A binder for this site on the Immunity protein 30 domain-containing protein from Capnocytophaga had to reconcile several kinds of chemistry. The surface, built from helices and loop residues, placed aromatic rings among acidic, basic and neutral polar side chains. Covering nonpolar groups generally favors association, whereas covering polar groups is costly unless new partners replace the water they lose.

Target sequence: MIEKDYLKRQIDLFFEELTALLSKKPAKEEQLKYLDYLAEKYTPHTLTYFINTPTETILLAYKNSEDTLEIISELLFFFDDKTTLQKTADIIKYLNRSSKEYSFRRNTHLQELIHKLQ

Starting minibinder, 72 residues: SAEAQRRLRAIAEKHVPKVEDPLLRRLMQEGFAAEEVPYAVWASAFRELRHAGIVLSPEEEAEIREGLRALQ

Modelled complex:
């Protein structure tokens, strides 16, 4: 069990990098470049791909990789357009239905999205 | 067990005020205010603390592991 004790999961590494980025309070242009870097590092696709791909296609492709869906939702959360925000909300709603894991973070984000989308 | 709940709560209450996002902080505080809190809620709370960059001591990490195991 030594391997399990010393391995960080990819999603934990993702959150460490995301937290470090946000702590620097970058200008929006720099933030978008780094978010796209994270998409390419932790998913098979660019941020633009996820923005332009129908939500149902994304959900079907990653139904067995909930960590990837969570990463996608975190990255898309930073956009301001209602189409992208609705996609983010739909992914979070799917995760809340399908995951056995409770998440304060997903619930916080969903509350914020519901408010923004009204 | 009541002992596991007390130990987990003590650690969480020490660190959750350090969470900068006020909505997340409030939802976490409300989420573990009950006398008996489910394993999944505790697991999410400590995961969020670590993701926020809050450092838990080796002793606290050991207590968290034991407390969560006792709730499973």
């Amino acid at each position: 069990m030594i391997e399990k004790d010393y391995l960080k999961r990819q999603i934990d590494l993702f959150f460490e990098e995301l937290t470090a980025l946000l702590s620097k309070k970058p200008a929006k242009e720099e933030q978008l470049k780094y978010l796209d870097y994270l998409a390419e590092k932790y998913t098979p696709h660019t941020l633009t791909y996820f923005i332009n791909t129908p939500t149902e296609t994304i959900l079907l492709a990653y139904k067995n990789s909930e960590d990837t869906l969570e990463i996608i939702s975190e990255l898309l959360f930073f956009f301001d357009d209602k189409t992208t925000l609705q996609k983010t909300a739909d992914i979070i709603k799917y995760l809340n239905r399908s995951s056995k894991e409770y998440s304060f973070r997903r619930n916080t984000h969903l509350q914020e999205l519901i408010h923004k989308l009204q | 067990s009541a002992e596991a709940q007390r130990r987990l709560r003590a650690i969480a209450e020490k660190h959750v005020p350090k969470v900068e996002d006020p909505l997340l902080r409030r939802l976490m505080q409300e989420g573990f205010a009950a006398e008996e809190v489910p394993y999944a809620v505790w697991a999410s709370a400590f995961r969020e603390l670590r993701h926020a960059g809050i450092v838990l001591s080796p002793e606290e990490e050991a207590e968290i592991r034991e407390g969560l195991r006792a709730l499973q």

All structures and outcomes described here were computed predictions, and none was measured experimentally. Each variant was made from the best design up to that point, termed the incumbent, and was compared with it. Mutations were confined to the binder.

Together, S44I and E48D were predicted to strongly disfavor complex formation. In helix 3 of the starting binder, S44 lay against target Y102 and F104 and hydrogen-bonded to their backbone, while binder E48 rested on target R105. The variant could not be placed reliably on the target. Loss of the serine hydroxyl, added bulk and a shorter acidic side chain were all plausible causes, but the pairing did not separate them.

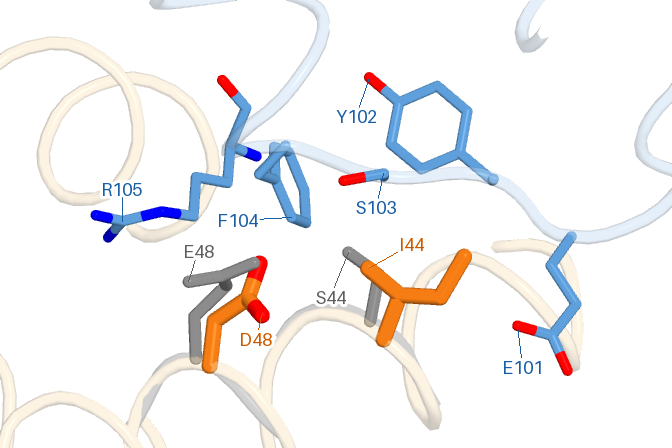
S44I and E48D overlaid on the earlier design's pose near target residues E101 to R105, with old side chains in gray, new ones in orange and target residues in blue. Only one of the repeated predictions is pictured each time, with dashes for its possible hydrogen bonds; the description keeps to bonds found in a majority of the models.

The modelled interaction between the target and the L24F/R47E variant suffered severely. Binder L24, in helix 2, had contacted target F104 and T108, and binder R47, in helix 3, had formed a hydrogen bond to the backbone of target Y102. No dependable binding geometry emerged after mutation. Phenylalanine may have crowded its neighbors, and a glutamate side chain cannot donate a hydrogen bond as arginine does, so either change could have been responsible.

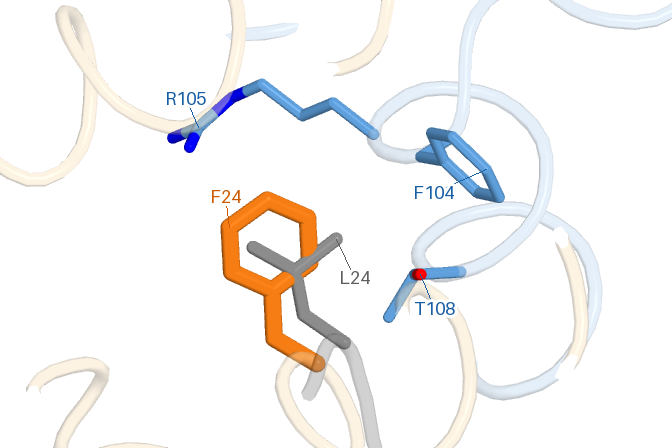
L24F overlaid on the earlier design's pose, with target F104, R105 and T108.

The predicted effect of H51A was weaker binding. Binder H51, in helix 3, had hydrogen-bonded to target D12 and lain against target F15, with a further hydrogen bond from its backbone to target T19. The placement of the variant was uncertain, but a methyl group presumably replaced neither the polar nitrogens nor the flat surface of the imidazole ring.

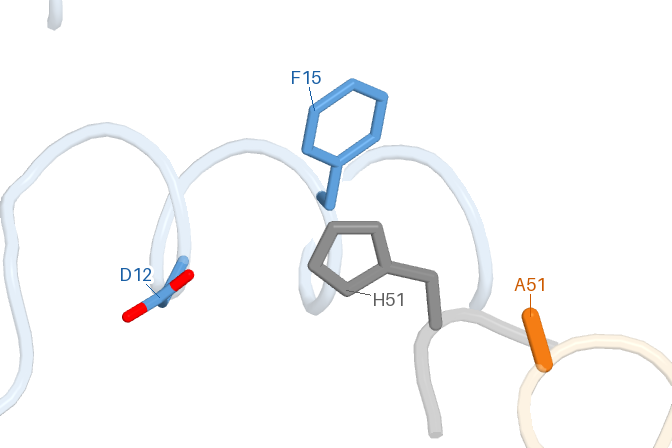
H51A beside target D12 and F15.

Introduced into the incumbent, H51S greatly loosened predicted binding, and the bound arrangement was again unresolved. Although serine can form hydrogen bonds, it was probably too short to serve target D12 and F15 as histidine had. The contacts did not explain why the penalty exceeded that of alanine.

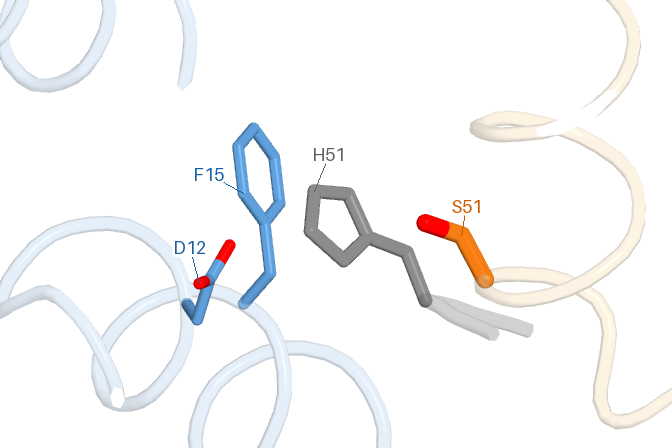
H51S beside target D12 and F15.

M28W was predicted to disfavor complex formation by a wide margin. The flexible methionine in binder helix 2 had packed against target F104, whereas the tryptophan variant gave no trustworthy pose. A large, rigid indole may have been difficult to accommodate next to that ring, despite being suitably nonpolar.

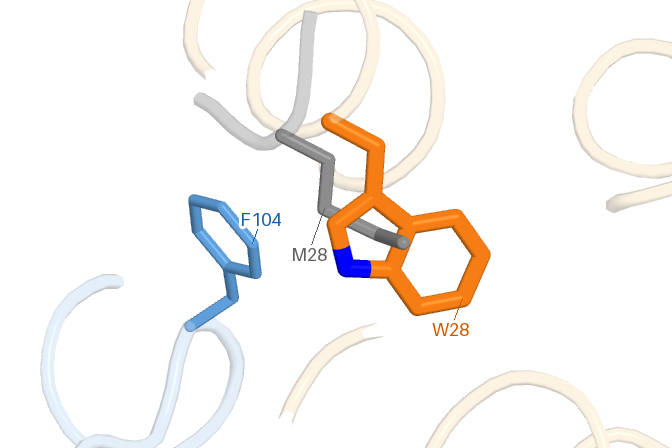
M28W beside target F104.

The computed interaction with the A40F variant suffered. Binder A40, in helix 3, had only grazed target Y102, and the new phenylalanine packed against it. This added contact did not account for the decline, and it illustrated that more aromatic packing need not yield a better design. The starting sequence remained the incumbent.

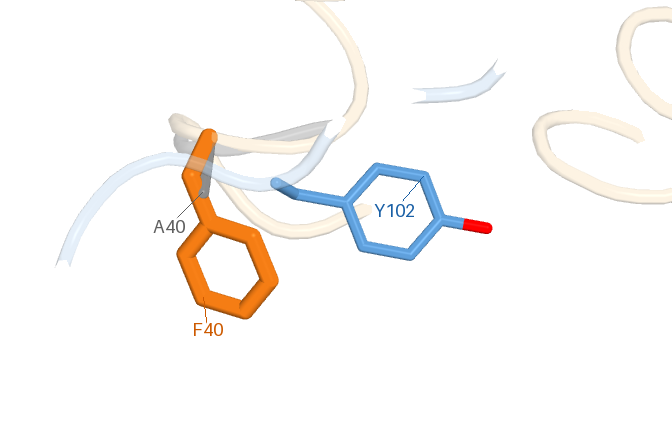
A40F beside target Y102.

The expected effect of A52L was stronger binding, and this variant became the incumbent. In binder helix 3, A52 had made marginal contact with target T19, and leucine only brushed target T19 and R105. The binder shifted, however: its E48 gained a salt bridge with target R105, its R65 met target Y6, and its R47 came near the like-charged target R9. The benefit may therefore have come from reseating the binder more than from direct packing by leucine.

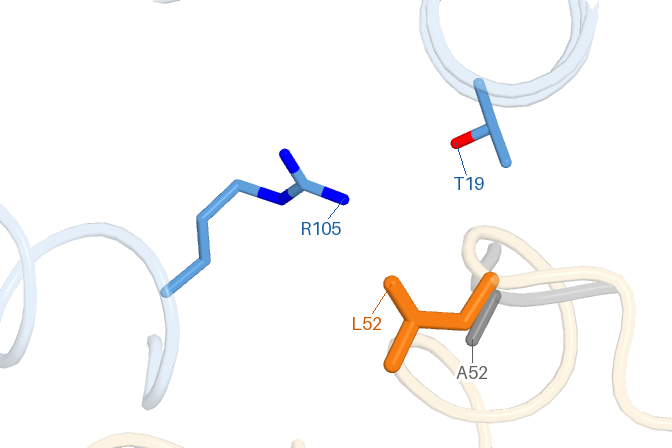
A52L with target T19 and R105.

Added to the A52L incumbent, L24Q loosened predicted binding. The binder leucine had contacted both F104 and T108 of the target, but glutamine retained only T108. A polar amide appeared to be a poor substitute for a branched hydrocarbon beside the phenyl ring.

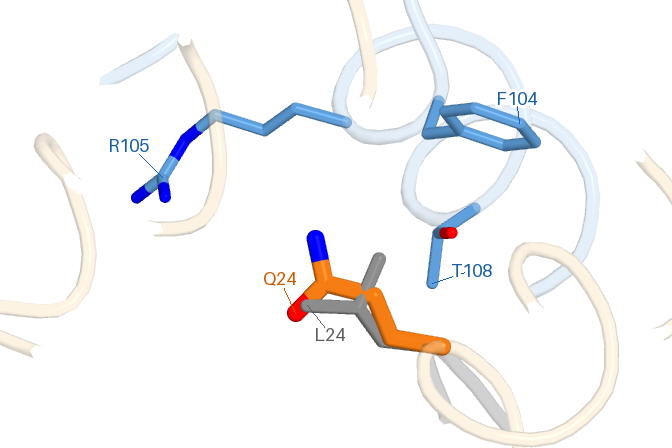
L24Q with target F104, R105 and T108.

M28W, now in the A52L background, was predicted to strongly disfavor complex formation. Tryptophan contacted target F104, as methionine had, but the surrounding interface changed. Binder L24 lost target T108, and binder E48 gave up its salt bridge with target R105, instead lying against target S103 and hydrogen-bonding to that residue and the F104 backbone. This suggested that the indole fitted only at the expense of neighboring contacts, consistent with its earlier result.

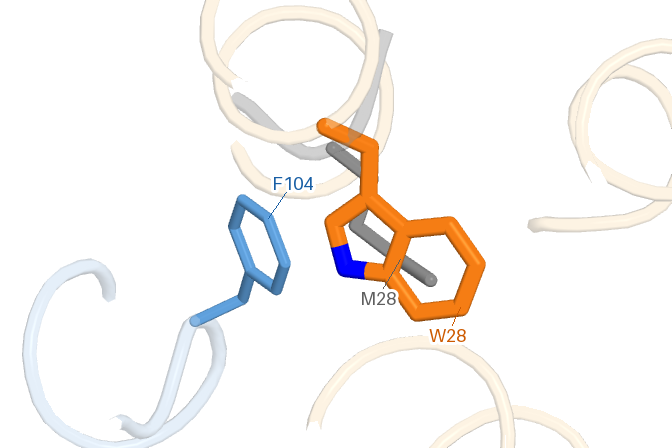
M28W in the A52L background, beside target F104.

The predicted interaction between the target and the F32L variant benefited greatly. Binder F32, in helix 2, had made no persistent contact with the target, whereas leucine joined the nonpolar residues around target F104. The smaller, more adaptable side chain apparently reached a position that the ring could not. Although the contact between binder R65 and target Y6 was lost, F32L was carried forward with A52L.

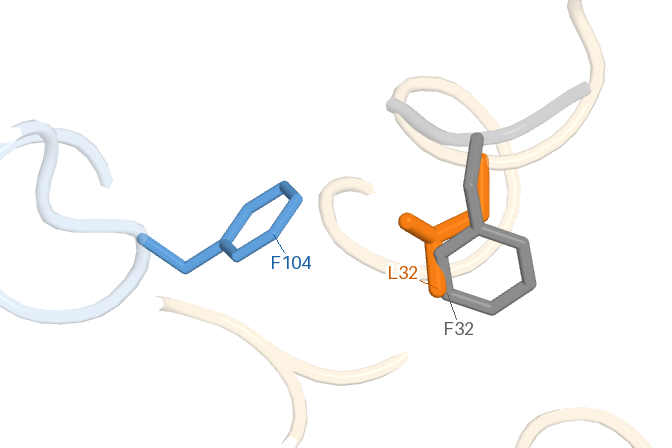
F32L beside target F104.

The computed effect of R50K with L52K was much weaker binding. Binder position 50, in helix 3, merely exchanged a glancing contact with target E16 for one with target Y6. At binder position 52, lysine placed a positive charge near target R105, where leucine had been neutral. Repulsion was a reasonable explanation, although a contribution from R50K could not be excluded.

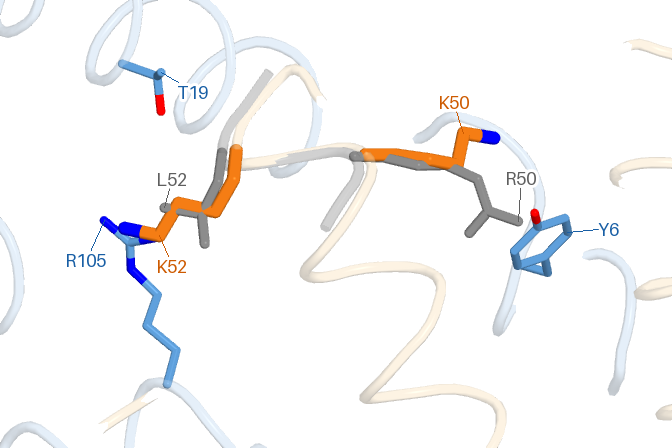
R50K and L52K with target Y6, T19 and R105.

Built into the incumbent together, M28I and R47K markedly loosened modelled binding. Isoleucine still contacted target F104, but binder L32 no longer did. Lysine stayed close to the like-charged target R9 and formed a salt bridge with target E101, without the hydrogen bond that arginine had made to the target Y102 backbone. Either the altered packing or the missing backbone bond may have mattered, and the new salt bridge did not rescue the variant.

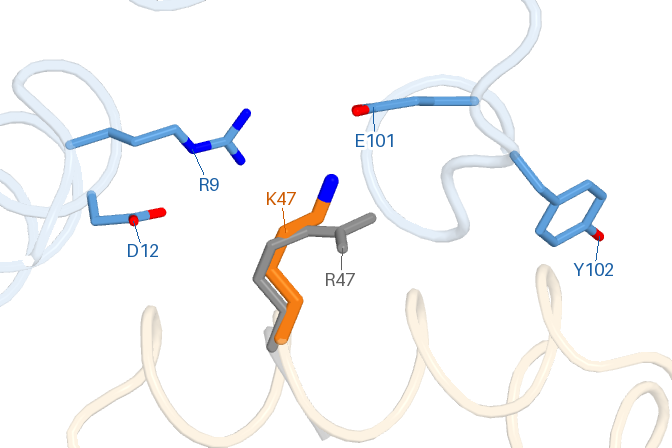
R47K with target R9, D12, E101 and Y102.

S44I alone was predicted to strongly disfavor complex formation. Isoleucine kept contact with target Y102 and F104 but had no hydroxyl to offer their backbone. Binder V41 and R47 also lost their respective packing and hydrogen bond with target Y102, and binder E48 traded its salt bridge with target R105 for target S103 and the F104 backbone. A bulky nonpolar residue here seemed to disturb the fit along the target loop, which may also have contributed to the S44I/E48D result.

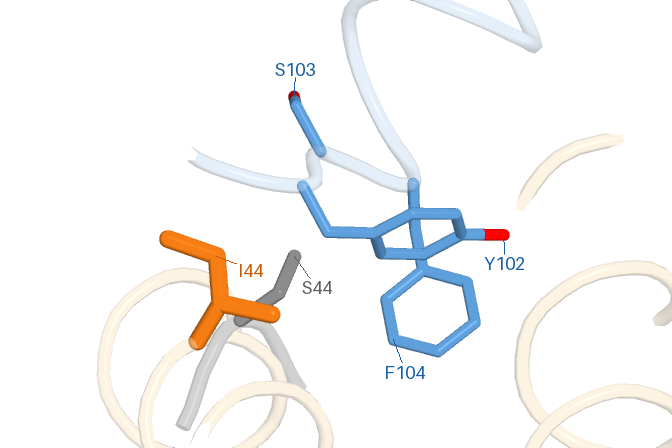
S44I with target Y102, S103 and F104.

The modelled interaction with the L24E/H51S variant suffered heavily, and no reliable complex was obtained. In the incumbent, L24 had covered target F104 and T108, and H51 had engaged target D12, F15 and T19. The variant put a carboxylate at a nonpolar contact and removed the imidazole. Earlier results at both positions made each change suspect, but their shares could not be assigned.

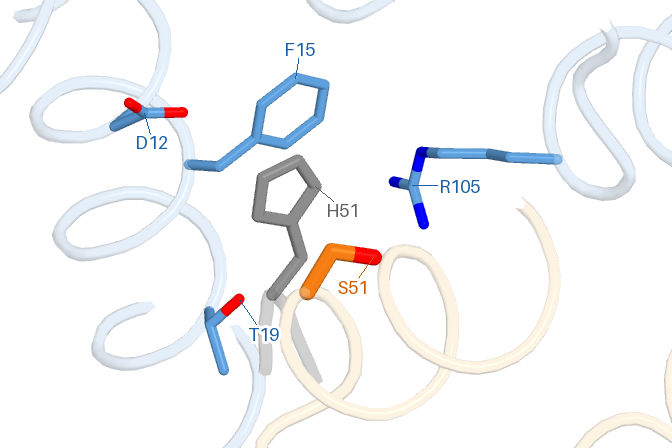
H51S with target D12, F15, T19 and R105.

The predicted effect of S44G was weaker binding. Glycine scarcely reached target Y102 and lacked the serine's hydrogen bonds to the loop backbone. Binder L23 lost contact with target E112, and binder E48 again exchanged its salt bridge with target R105 for target S103 and the F104 backbone. Since both a smaller and a larger replacement fared worse, the hydroxyl itself probably mattered, with bulk perhaps explaining the greater cost of isoleucine.

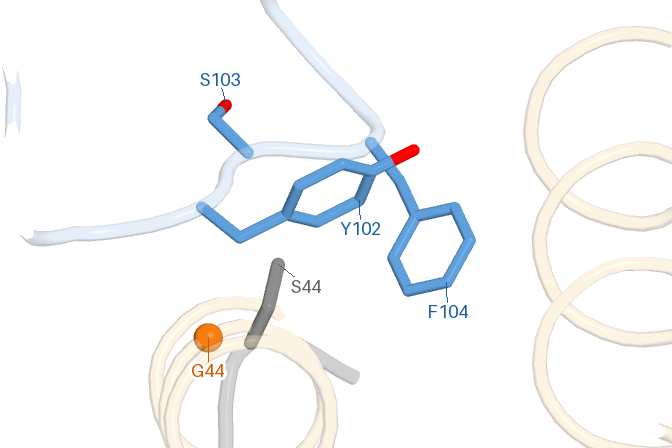
S44G with target Y102, S103 and F104.

Introduced together, L27N and V41L tightened predicted binding, and both were carried forward. In binder helix 2, L27 had rested on target T108, whereas asparagine hydrogen-bonded to target T108 and Q111. In binder helix 3, leucine at position 41 contacted target Y102 and F104, as valine had. An amide was a plausible match for the hydroxyl and amide groups on this part of the target, although the variant did not isolate its effect.

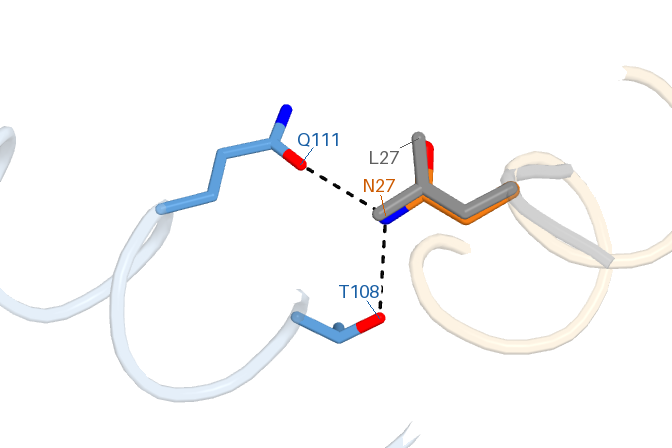
L27N with target T108 and Q111.

Y39R combined with the reversion L41V was predicted to leave complex formation essentially unaffected, and the incumbent was retained. Neither tyrosine nor arginine at position 39 of binder helix 3 made a lasting target contact, and valine covered the same target Y102 and F104 as leucine. This hinted that L27N had supplied the preceding gain, provided that Y39R was not masking a cost of the reversion.

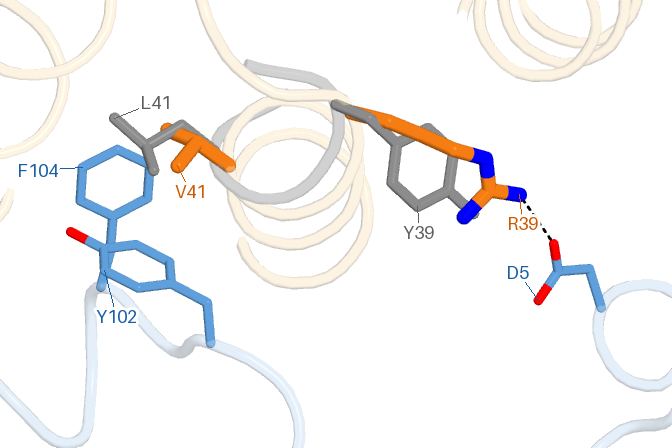
Y39R and L41V with target D5, Y102 and F104.

The computed interaction between the target and the H51V variant suffered. Valine packed against target D12 and F15, but the hydrogen bonds to target D12 and T19 were absent. Binder R47 lost its bond to the target Y102 backbone and formed a salt bridge with target D12, while binder Q72 gained contact with target I2. Taken with the alanine and serine variants, this suggested that histidine was favored for combining packing surface with a polar group of sufficient reach.

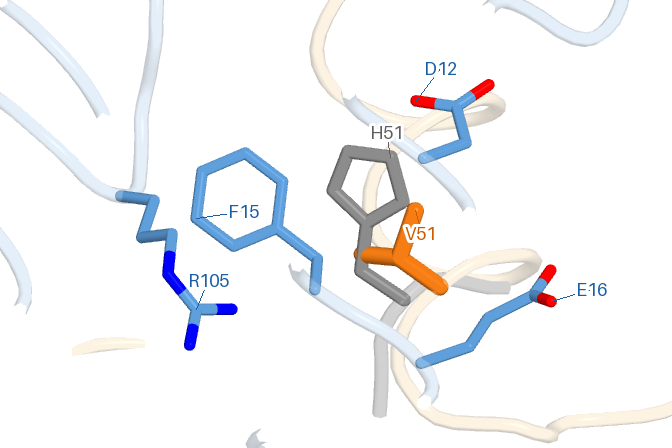
H51V with target D12, F15, E16 and R105.

The best design overall carried L27N, F32L, V41L and A52L. It was predicted to bind far better than the starting design, and its interface was modelled with confidence.

Final sequence: SAEAQRRLRAIAEKHVPKVEDPLLRRNMQEGLAAEEVPYALWASAFRELRHLGIVLSPEEEAEIREGLRALQ

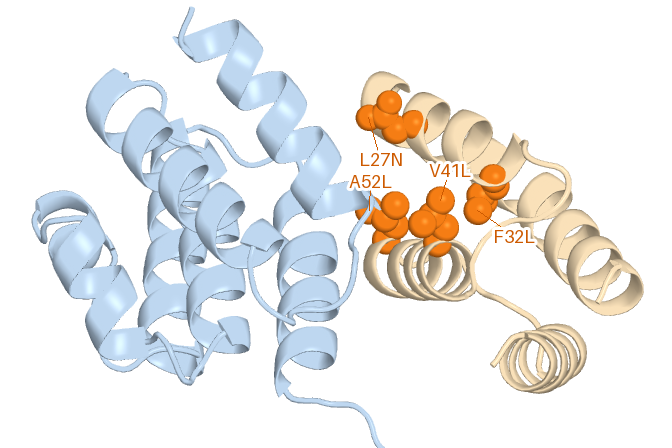
The whole final complex, with the target in pale blue, the binder in pale orange and the side chains that differ from the start as orange spheres.

The predictions favored a binder that enclosed target F104 in nonpolar side chains of small to moderate size, supplied by L24, M28, L32, L41 and A45. Position 41 also covered target Y102 and appeared to accept valine or leucine. Shape seemed to count for more than bulk, since leucine was preferred to phenylalanine at binder position 32, methionine to tryptophan at 28 and alanine to phenylalanine at 40. Beside this cluster, target T108 and Q111 were met by packing from binder L23 and hydrogen bonds from the amide of binder N27.

Along binder helix 3, the predictions favored a small hydroxyl side chain at 44 for the target loop backbone, histidine at 51 for target D12 and F15, and leucine at 52. The best design also kept R47, which engaged target E101 and the Y102 backbone despite the nearby target R9, and E48, which formed a salt bridge with target R105; neither was mutated alone. The changes to avoid were large aromatics at binder positions 28 and 40, a polar residue at 24, and loss of the serine at 44 or the histidine at 51. On the less direct evidence of paired mutations, the predictions also argued against a positive charge at binder position 52, next to target R105.